# Fitting an antibody to a META domain

The starting design was an antibody Fv set against a META domain-containing protein from Parapedobacter tibetensis. All structures and outcomes here are a model's predictions, plausible but untested by experiment.

Target: MIPFLLQIAGETQENSPVYIRFDKAKGSVNGFSGCNRFFGNFHNQDDYIKFNQLASTRMACAEAHKNKLEQEFLAILRDELLRFDVADQTLNIYKDDKLLLMFGLGPLEAL

Starting design: VH: QVQLQESGPGLVAPSQSLSITCTVSGFSLTSRYINWVRQPPGKGLEWLGMIWPAGNTSYNSALKSRLSISKDNSKSQVFLKMNSLHTDDTARYYCAREVPPILLYWGQGTTLTVSS VL: DIVLTQSPASLSASVGETVTITCRASGNVNDLLAWYQQKQGKSPQLLVYYADDLLDGVPSRFSGSGSGTQYSLKINSLQPEDFGSYYCQHGFLNPFTFGGGTKLEIK

Predicted starting complex, target first:
């Protein structure tokens, strides 16, 4: 089951190619941020999560709004004070009790 | 029911240009990524390039001076063009839908023979 | 460009044996490594993605492992339908590249 982006900062993302994959054994994270592939590390303790050493490929989208969404997505992941929860079919990322990212859980084939 | 199907000329002479069409169904080209891969007879797979939903492209470094990828979103078609063909360009040509960076769905491929 | 060196180039094994195919990258690909099976006359089919995630529907006798620059595909208890060619592919940076392939023949 792969977390795929449903919302960013309250805005629904229909048919988004954006996804994130966690490898808990290696503490690594990989995915696609809309214009670029990204990768890095993560750790979580209790209900907080922190992403480290996030790097990405350096491809620009032709449309400026897609570049802005990607920049917003990656900026959220780089924040120092993120909390998370896993509800039923979603993975949710918060800052200061505000939902910033919502991911649905589905098979790779749905992407 | 994601499907991709390649079609091309089959046989072309050296120095001519190639145009292969990938026709897709079950998804929109405005939201998904298409890659091109070729395979010479009896040899391995070689990545040729890709096209983003927004129309950005990236190419194999050794071939980029001869390659062009474009698409027509309304016709659900992606085009691979290659100029200045050599006999070494003889291969089976595939298009594939990427789930970045994974090539999950492949067409059946179409064979190009470059021969006089 | 990241070069993937795949070994062995060819391999013969009997049904029921276990085989391992290796893929070595010229630079760190950060687990962005996939394995494909290609049967003669057919398109490649994804087996493993992100180094060790098995695609749904792929038999559990297949497994991927590795990190950094060294990756492996293991096939336990070979079946007659496993013969064909196997390719690794990295998706870390453009251009994508494939390993040279491993032809698996079952006797």
């Amino acid at each position: 089951m792969i977390p795929f982006l449903l919302q960013i900062a309250g805005e629904t993302q229909e048919n988004s190619p954006v996804y994130i994959r966690f490898d808990k054994a290696k503490g690594s994270v990989n995915g696609f941020s809309g214009c670029n592939r990204f990768f890095g590390n993560f750790h979580n303790q209790d209900d907080y999560i922190k992403f480290n050493q996030l790097a990405s490929t350096r491809m620009a989208c032709a449309e400026a709004h897609k570049n802005k969404l990607e920049q917003e997505f990656l900026a959220i992941l780089r924040d120092e004070l993120l909390r998370f929860d896993v509800a039923d079919q979603t993975l949710n990322i918060y800052k200061d009790d505000k939902l910033l990212l919502m991911f649905g859980l589905g098979p790779l084939e749905a992407l | 029911q994601v499907q991709l199907q390649e079609s091309g000329p089959g046989l072309v002479a050296p120095s001519q240009s190639l145009s292969i069409t990938c026709t897709v169904s079950g998804f929109s080209l405005t939201s998904r990524y298409i890659n091109w891969v070729r395979q010479p007879p009896g040899k391995g797979l070689e990545w040729l390039g890709m096209i983003w939903p927004a129309g950005n492209t990236s190419y194999n470094s050794a071939l980029k001076s001869r390659l062009s990828i474009s698409k027509d979103n309304s016709k659900s078609q992606v085009f691979l063009k290659m100029n200045s063909l050599h006999t070494d360009d003889t291969a089976r040509y595939y298009c594939a839908r990427e789930v970045p960076p994974i090539l999950l769905y492949w067409g059946q491929g179409t064979t190009l023979t470059v021969s006089s | 460009d990241i070069v993937l060196t795949q070994s062995p180039a060819s391999l013969s094994a009997s049904v029921g044996e276990t085989v391992t195919i290796t893929c070595r990258a010229s630079g760190n690909v950060n687990d962005l490594l996939a394995w494909y099976q290609q049967k003669q006359g057919k398109s490649p089919q994804l087996l493993v993605y992100y180094a060790d995630d098995l695609l749904d529907g792929v038999p559990s006798r297949f497994s991927g492992s590795g990190s950094g620059t060294q990756y492996s595909l293991k096939i336990n208890s070979l079946q007659p339908e496993d013969f064909g060619s196997y390719y690794c592919q990295h998706g870390f940076l453009n251009p994508f590249t494939f390993g040279g392939g491993t032809k698996l023949e079952i006797k």

Binder residues are labelled HC (heavy chain) or LC (light chain) and numbered sequentially along each chain; unlabelled residues belong to the target.

CDR-H3 lay across the target's strands at Y19, F32 and R37 and reached its tail, L108 to L111. CDR-H2 met the loop around M59, while the light chain faced F39 and a charged patch of R21, D23 and K26. Each step modified the incumbent, the best design so far.

## Step 1

HC S31N/P101D with LC F96W scored below the incumbent. HC S31 had grazed P17, while HC P101 in CDR-H3 and LC F96 in CDR-L3 had rested against R37. Aspartate could complement that arginine, but the variant had no reliable pose, leaving the decline unexplained.

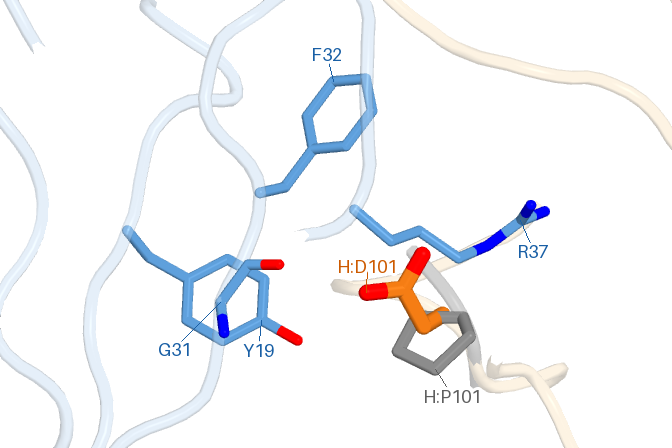
HC P101D overlaid on the earlier pose near Y19, F32 and R37, with the old side chain gray, the new one orange and target residues blue. The close-ups each come from a single predicted structure, whose polar contacts are dashed; some don't hold up in repeat predictions, and the text doesn't count them.

## Step 2

HC W52Y with LC Y50R/L55W/D56E ranked lower. HC W52 had covered M59 and hydrogen-bonded to the C35 backbone. In CDR-L2, LC Y50 had bonded to Y19 and leaned on R21, while LC L55 and LC D56 lay near E109. The model could not place the variant, though an arginine beside R21 might invite repulsion.

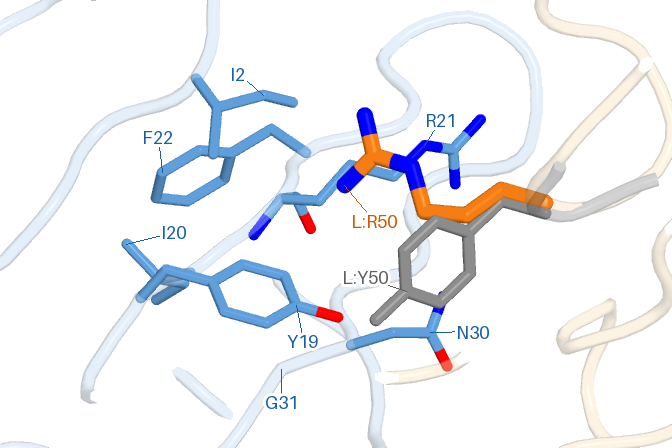
LC Y50R overlaid on the earlier pose beside Y19, R21 and N30.

## Step 3

HC Y33V/L104D with LC Y49F was predicted to impair binding. HC Y33 had sat against F32, HC L104 against L108 and E109, and framework residue LC Y49 against L108. No dependable pose emerged. Valine may have offered too little surface, or aspartate may have been unwelcome beside E109.

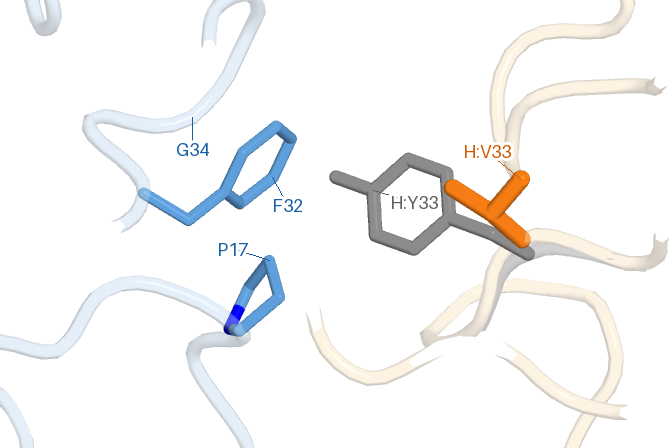
HC Y33V overlaid on the earlier pose near P17 and F32.

## Step 4

Predicted affinity decreased with HC S31R and LC Y50L/F92M. A long cation replaced the serine near P17, and the light chain gave up rings that had met Y19 and F39. Leucine also could not reproduce the hydrogen bond to Y19. With the pose uncertain, no single cause stood out.

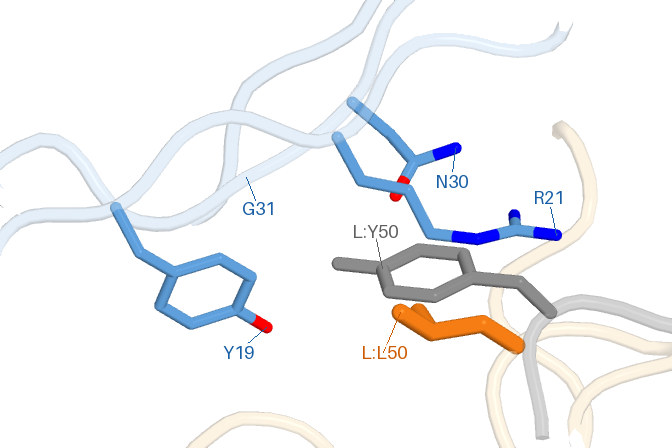
LC Y50L with Y19, R21 and N30.

## Step 5

HC S31N with LC F96W, which repeated step 1 without the aspartate, also scored below the incumbent. Both enlarged a side chain, near P17 and R37 respectively, and the binder's placement was again unresolved. HC P101D was therefore not needed to produce a decline.

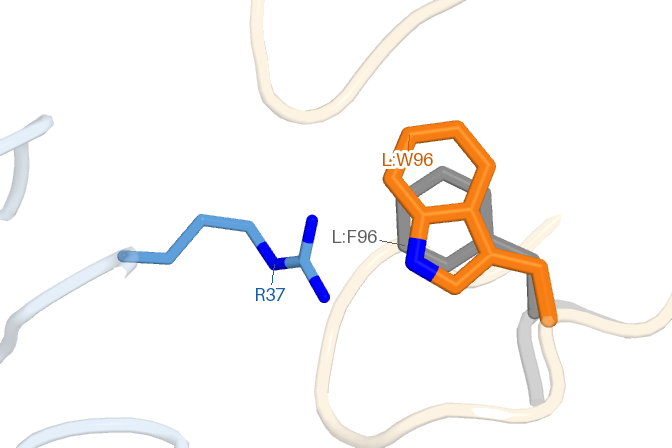
LC F96W beside R37.

## Step 6

The variant with HC R97K and LC Y50N/D53E was predicted to bind more weakly. HC R97 had hydrogen-bonded to the L111 backbone, LC Y50 had contacted Y19, and LC D53 had formed a salt bridge with R21. The charges were preserved, so altered reach or shape may have mattered, but there was no trustworthy pose to check.

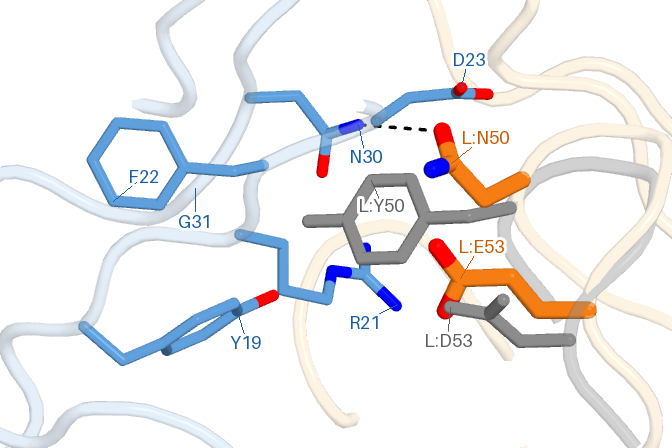
LC Y50N/D53E near Y19, R21 and D23.

## Step 7

HC W52Y/L104M ranked below the incumbent. A smaller, hydroxyl-bearing ring replaced the tryptophan on M59, and a flexible chain replaced the branched leucine on L108 and E109. These substitutions were chemically mild, yet the model found no convincing arrangement, and the cause stayed unclear.

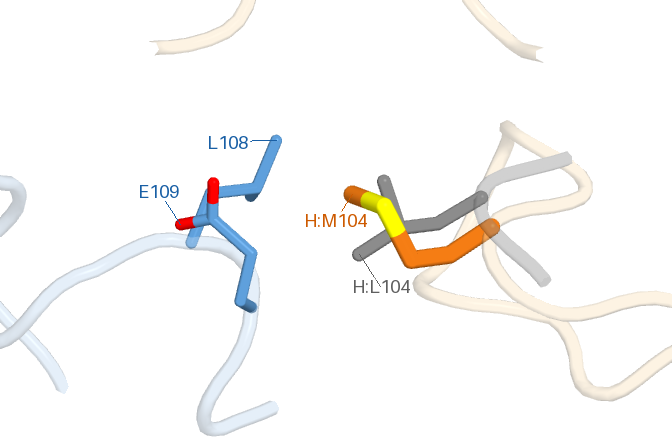
HC L104M next to L108 and E109.

## Step 8

HC N56R/E98P lowered predicted affinity. HC N56 in CDR-H2 had hydrogen-bonded to the A60 backbone, and HC E98 in CDR-H3 had paired with R37. Proline cannot form that salt bridge and constrains the loop, a plausible cost, although the variant's position was too uncertain to confirm it.

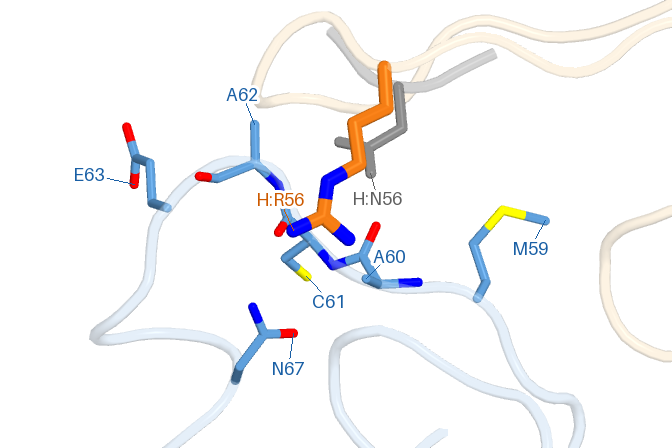
HC N56R overlaid on the earlier pose along M59, A60, C61 and A62.

## Step 9

HC L104M/Y105D with LC Y49W scored lower, so the starting design remained the incumbent. All three positions had faced the tail: HC L104 and LC Y49 touched L108, and HC Y105 bonded to the E109 backbone. No firm pose resulted. An acid near E109 or extra bulk against L108 could have interfered.

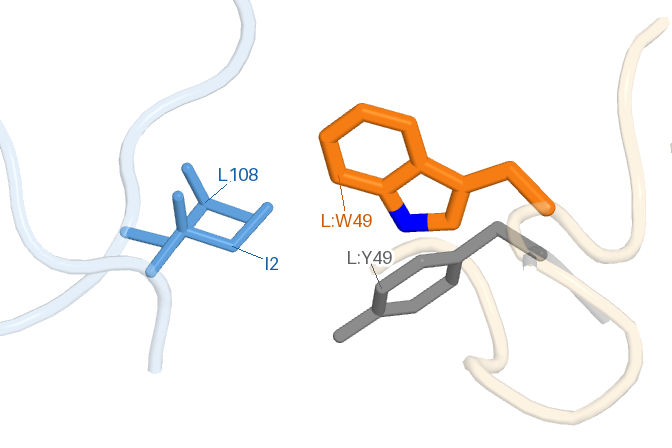
LC Y49W near I2 and L108.

## Step 10

HC Y33F/W52F/P100V/P101D ranked far higher and became the incumbent. Where proline had only leaned on R37, HC D101 formed a salt bridge with it and hydrogen-bonded to Y19 and N30. HC F33 kept the contact with F32. HC F52 gave up the bond to C35 but touched F32 and R37 as well as M59, and HC V100 lay against Y19, without the earlier backbone bond.

Nearby, HC P53 gained contacts with P17 and F32, while LC Y50 lost Y19 and HC R32 lost its bond to L111. Better nonpolar packing around a well-paired acid may explain the gain. HC P101D had also appeared in step 1, so its value probably depended on the accompanying substitutions.

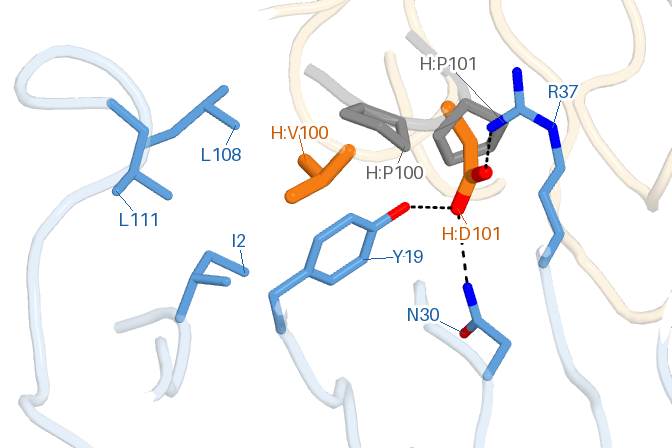
HC P100V/P101D among Y19, N30 and R37, with the old binder overlaid on the new pose.

## Step 11

LC L32I/F92I/L93I was predicted to weaken binding. LC I32 still met N30, but in CDR-L3, LC I92 only brushed F39, and LC I93 lost R37 and scarcely reached T57. LC N30 also lost its contact with F39. Isoleucine branches close to the backbone and probably lacked the reach or shape to cover this surface.

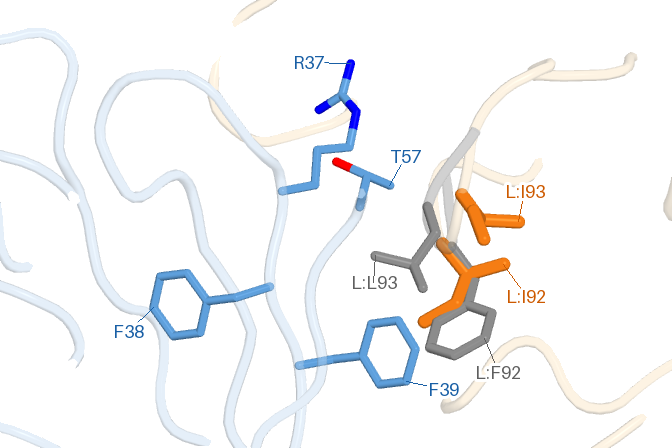
LC F92I/L93I facing R37, F39 and T57.

## Step 12

Predicted affinity increased with HC S31N and LC Y50E, and both were carried forward. The serine in CDR-H1 had simply touched N15; asparagine added a hydrogen bond to its backbone and reached P17. LC E50 kept the tyrosine's contact with R21 and added a salt bridge. R21 also gained a salt bridge to HC D101 and a bond to the HC V100 backbone. Either substitution could have driven the improvement.

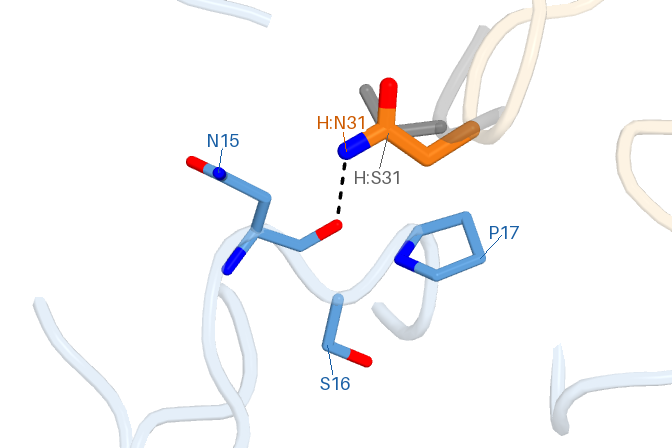
HC S31N beside N15, S16 and P17.

## Step 13

HC S58Y with LC L55I/F92V scored far below the incumbent. HC S58 had been only marginally in contact with M59, as had LC L55 with L108 and E109, whereas LC F92 had rested on F39. The model no longer settled on a pose. Losing that ring may have contributed, in line with step 11.

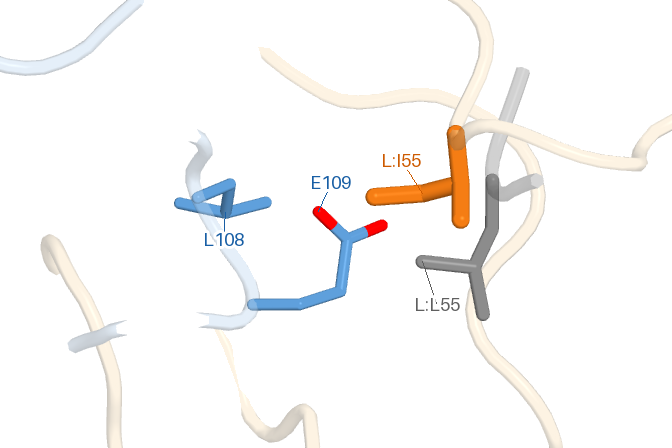
LC L55I near L108 and E109.

## Step 14

HC V100P with LC E50Y/F96W was predicted to bind more tightly and became the incumbent. Two of these substitutions restored starting residues. HC P100 left R21, kept the valine's contacts with Y19 and L108, and added I2 and L111. LC Y50 still touched R21, without a salt bridge, and LC W96 lay against R37 as phenylalanine had.

HC R32 and HC R97 gained hydrogen bonds to the A110 backbone, while HC D101 lost its salt bridge to R37. A closer fit against the tail may have outweighed the lost ion pairs.

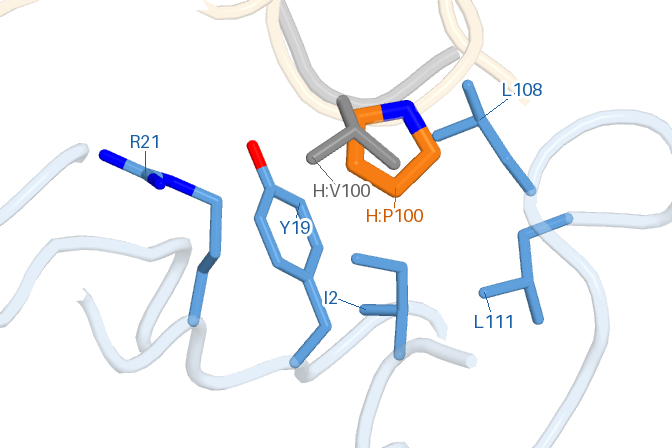
HC V100P among I2, Y19, R21, L108 and L111.

## Step 15

HC T57V/R97N/P100D/Y105E ranked far lower. HC T57 had only skimmed M59, but the other positions held the tail: HC R97 and HC Y105 bonded to its backbone, and HC P100 nestled against L108 and L111. The variant could not be placed reliably. Likely costs included a shortened hydrogen-bond donor, a charge among nonpolar residues and an acid beside E109.

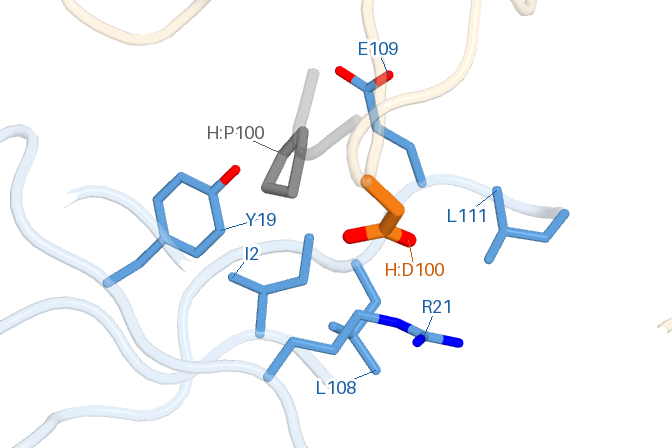
HC P100D near I2, Y19, L108 and L111.

## The final design

The best design came from step 14. It scored far above the start and had a confidently predicted interface.

Final design: VH: QVQLQESGPGLVAPSQSLSITCTVSGFSLTNRFINWVRQPPGKGLEWLGMIFPAGNTSYNSALKSRLSISKDNSKSQVFLKMNSLHTDDTARYYCAREVPDILLYWGQGTTLTVSS VL: DIVLTQSPASLSASVGETVTITCRASGNVNDLLAWYQQKQGKSPQLLVYYADDLLDGVPSRFSGSGSGTQYSLKINSLQPEDFGSYYCQHGFLNPWTFGGGTKLEIK

Its net substitutions were HC S31N/Y33F/W52F/P101D and LC F96W. These included all three from step 1, which had ranked lower without the two phenylalanines.

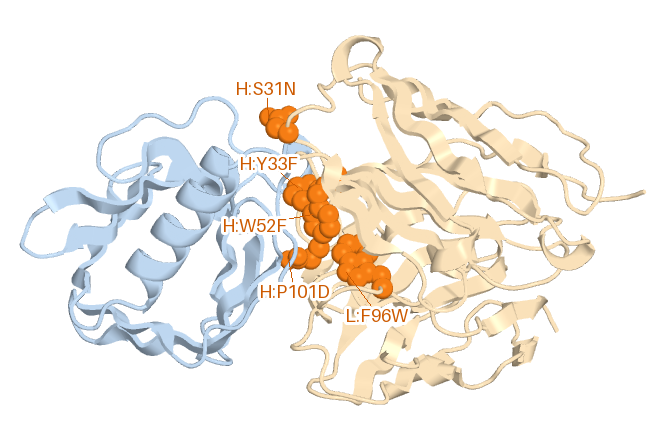
The final complex, with the target pale blue, the binder pale orange and side chains that differ from the start as orange spheres.

## What this target wants

The predictions favored phenylalanines at HC 33 and HC 52 against F32, together with aspartate at HC 101 bonding to Y19 and N30. Around R37, they favored HC E98 for charge pairing, LC N94 for hydrogen bonding and an aromatic ring at LC 96. HC N31 suited the N15 backbone once the interface had been reshaped.

The tail was best matched by nonpolar residues at HC 99, 100, 102 and 104, with HC R32, HC R97 and HC Y105 bonding to its backbone. LC F92 and LC L93 covered F39, while LC 50 accommodated tyrosine or glutamate beside R21.

The predictions disfavored combinations that put acids at HC 100, 104 or 105, shortened HC R97, removed the charge of HC E98 or replaced the ring at LC 92. No substitution was tested alone, so these preferences are best applied as combinations.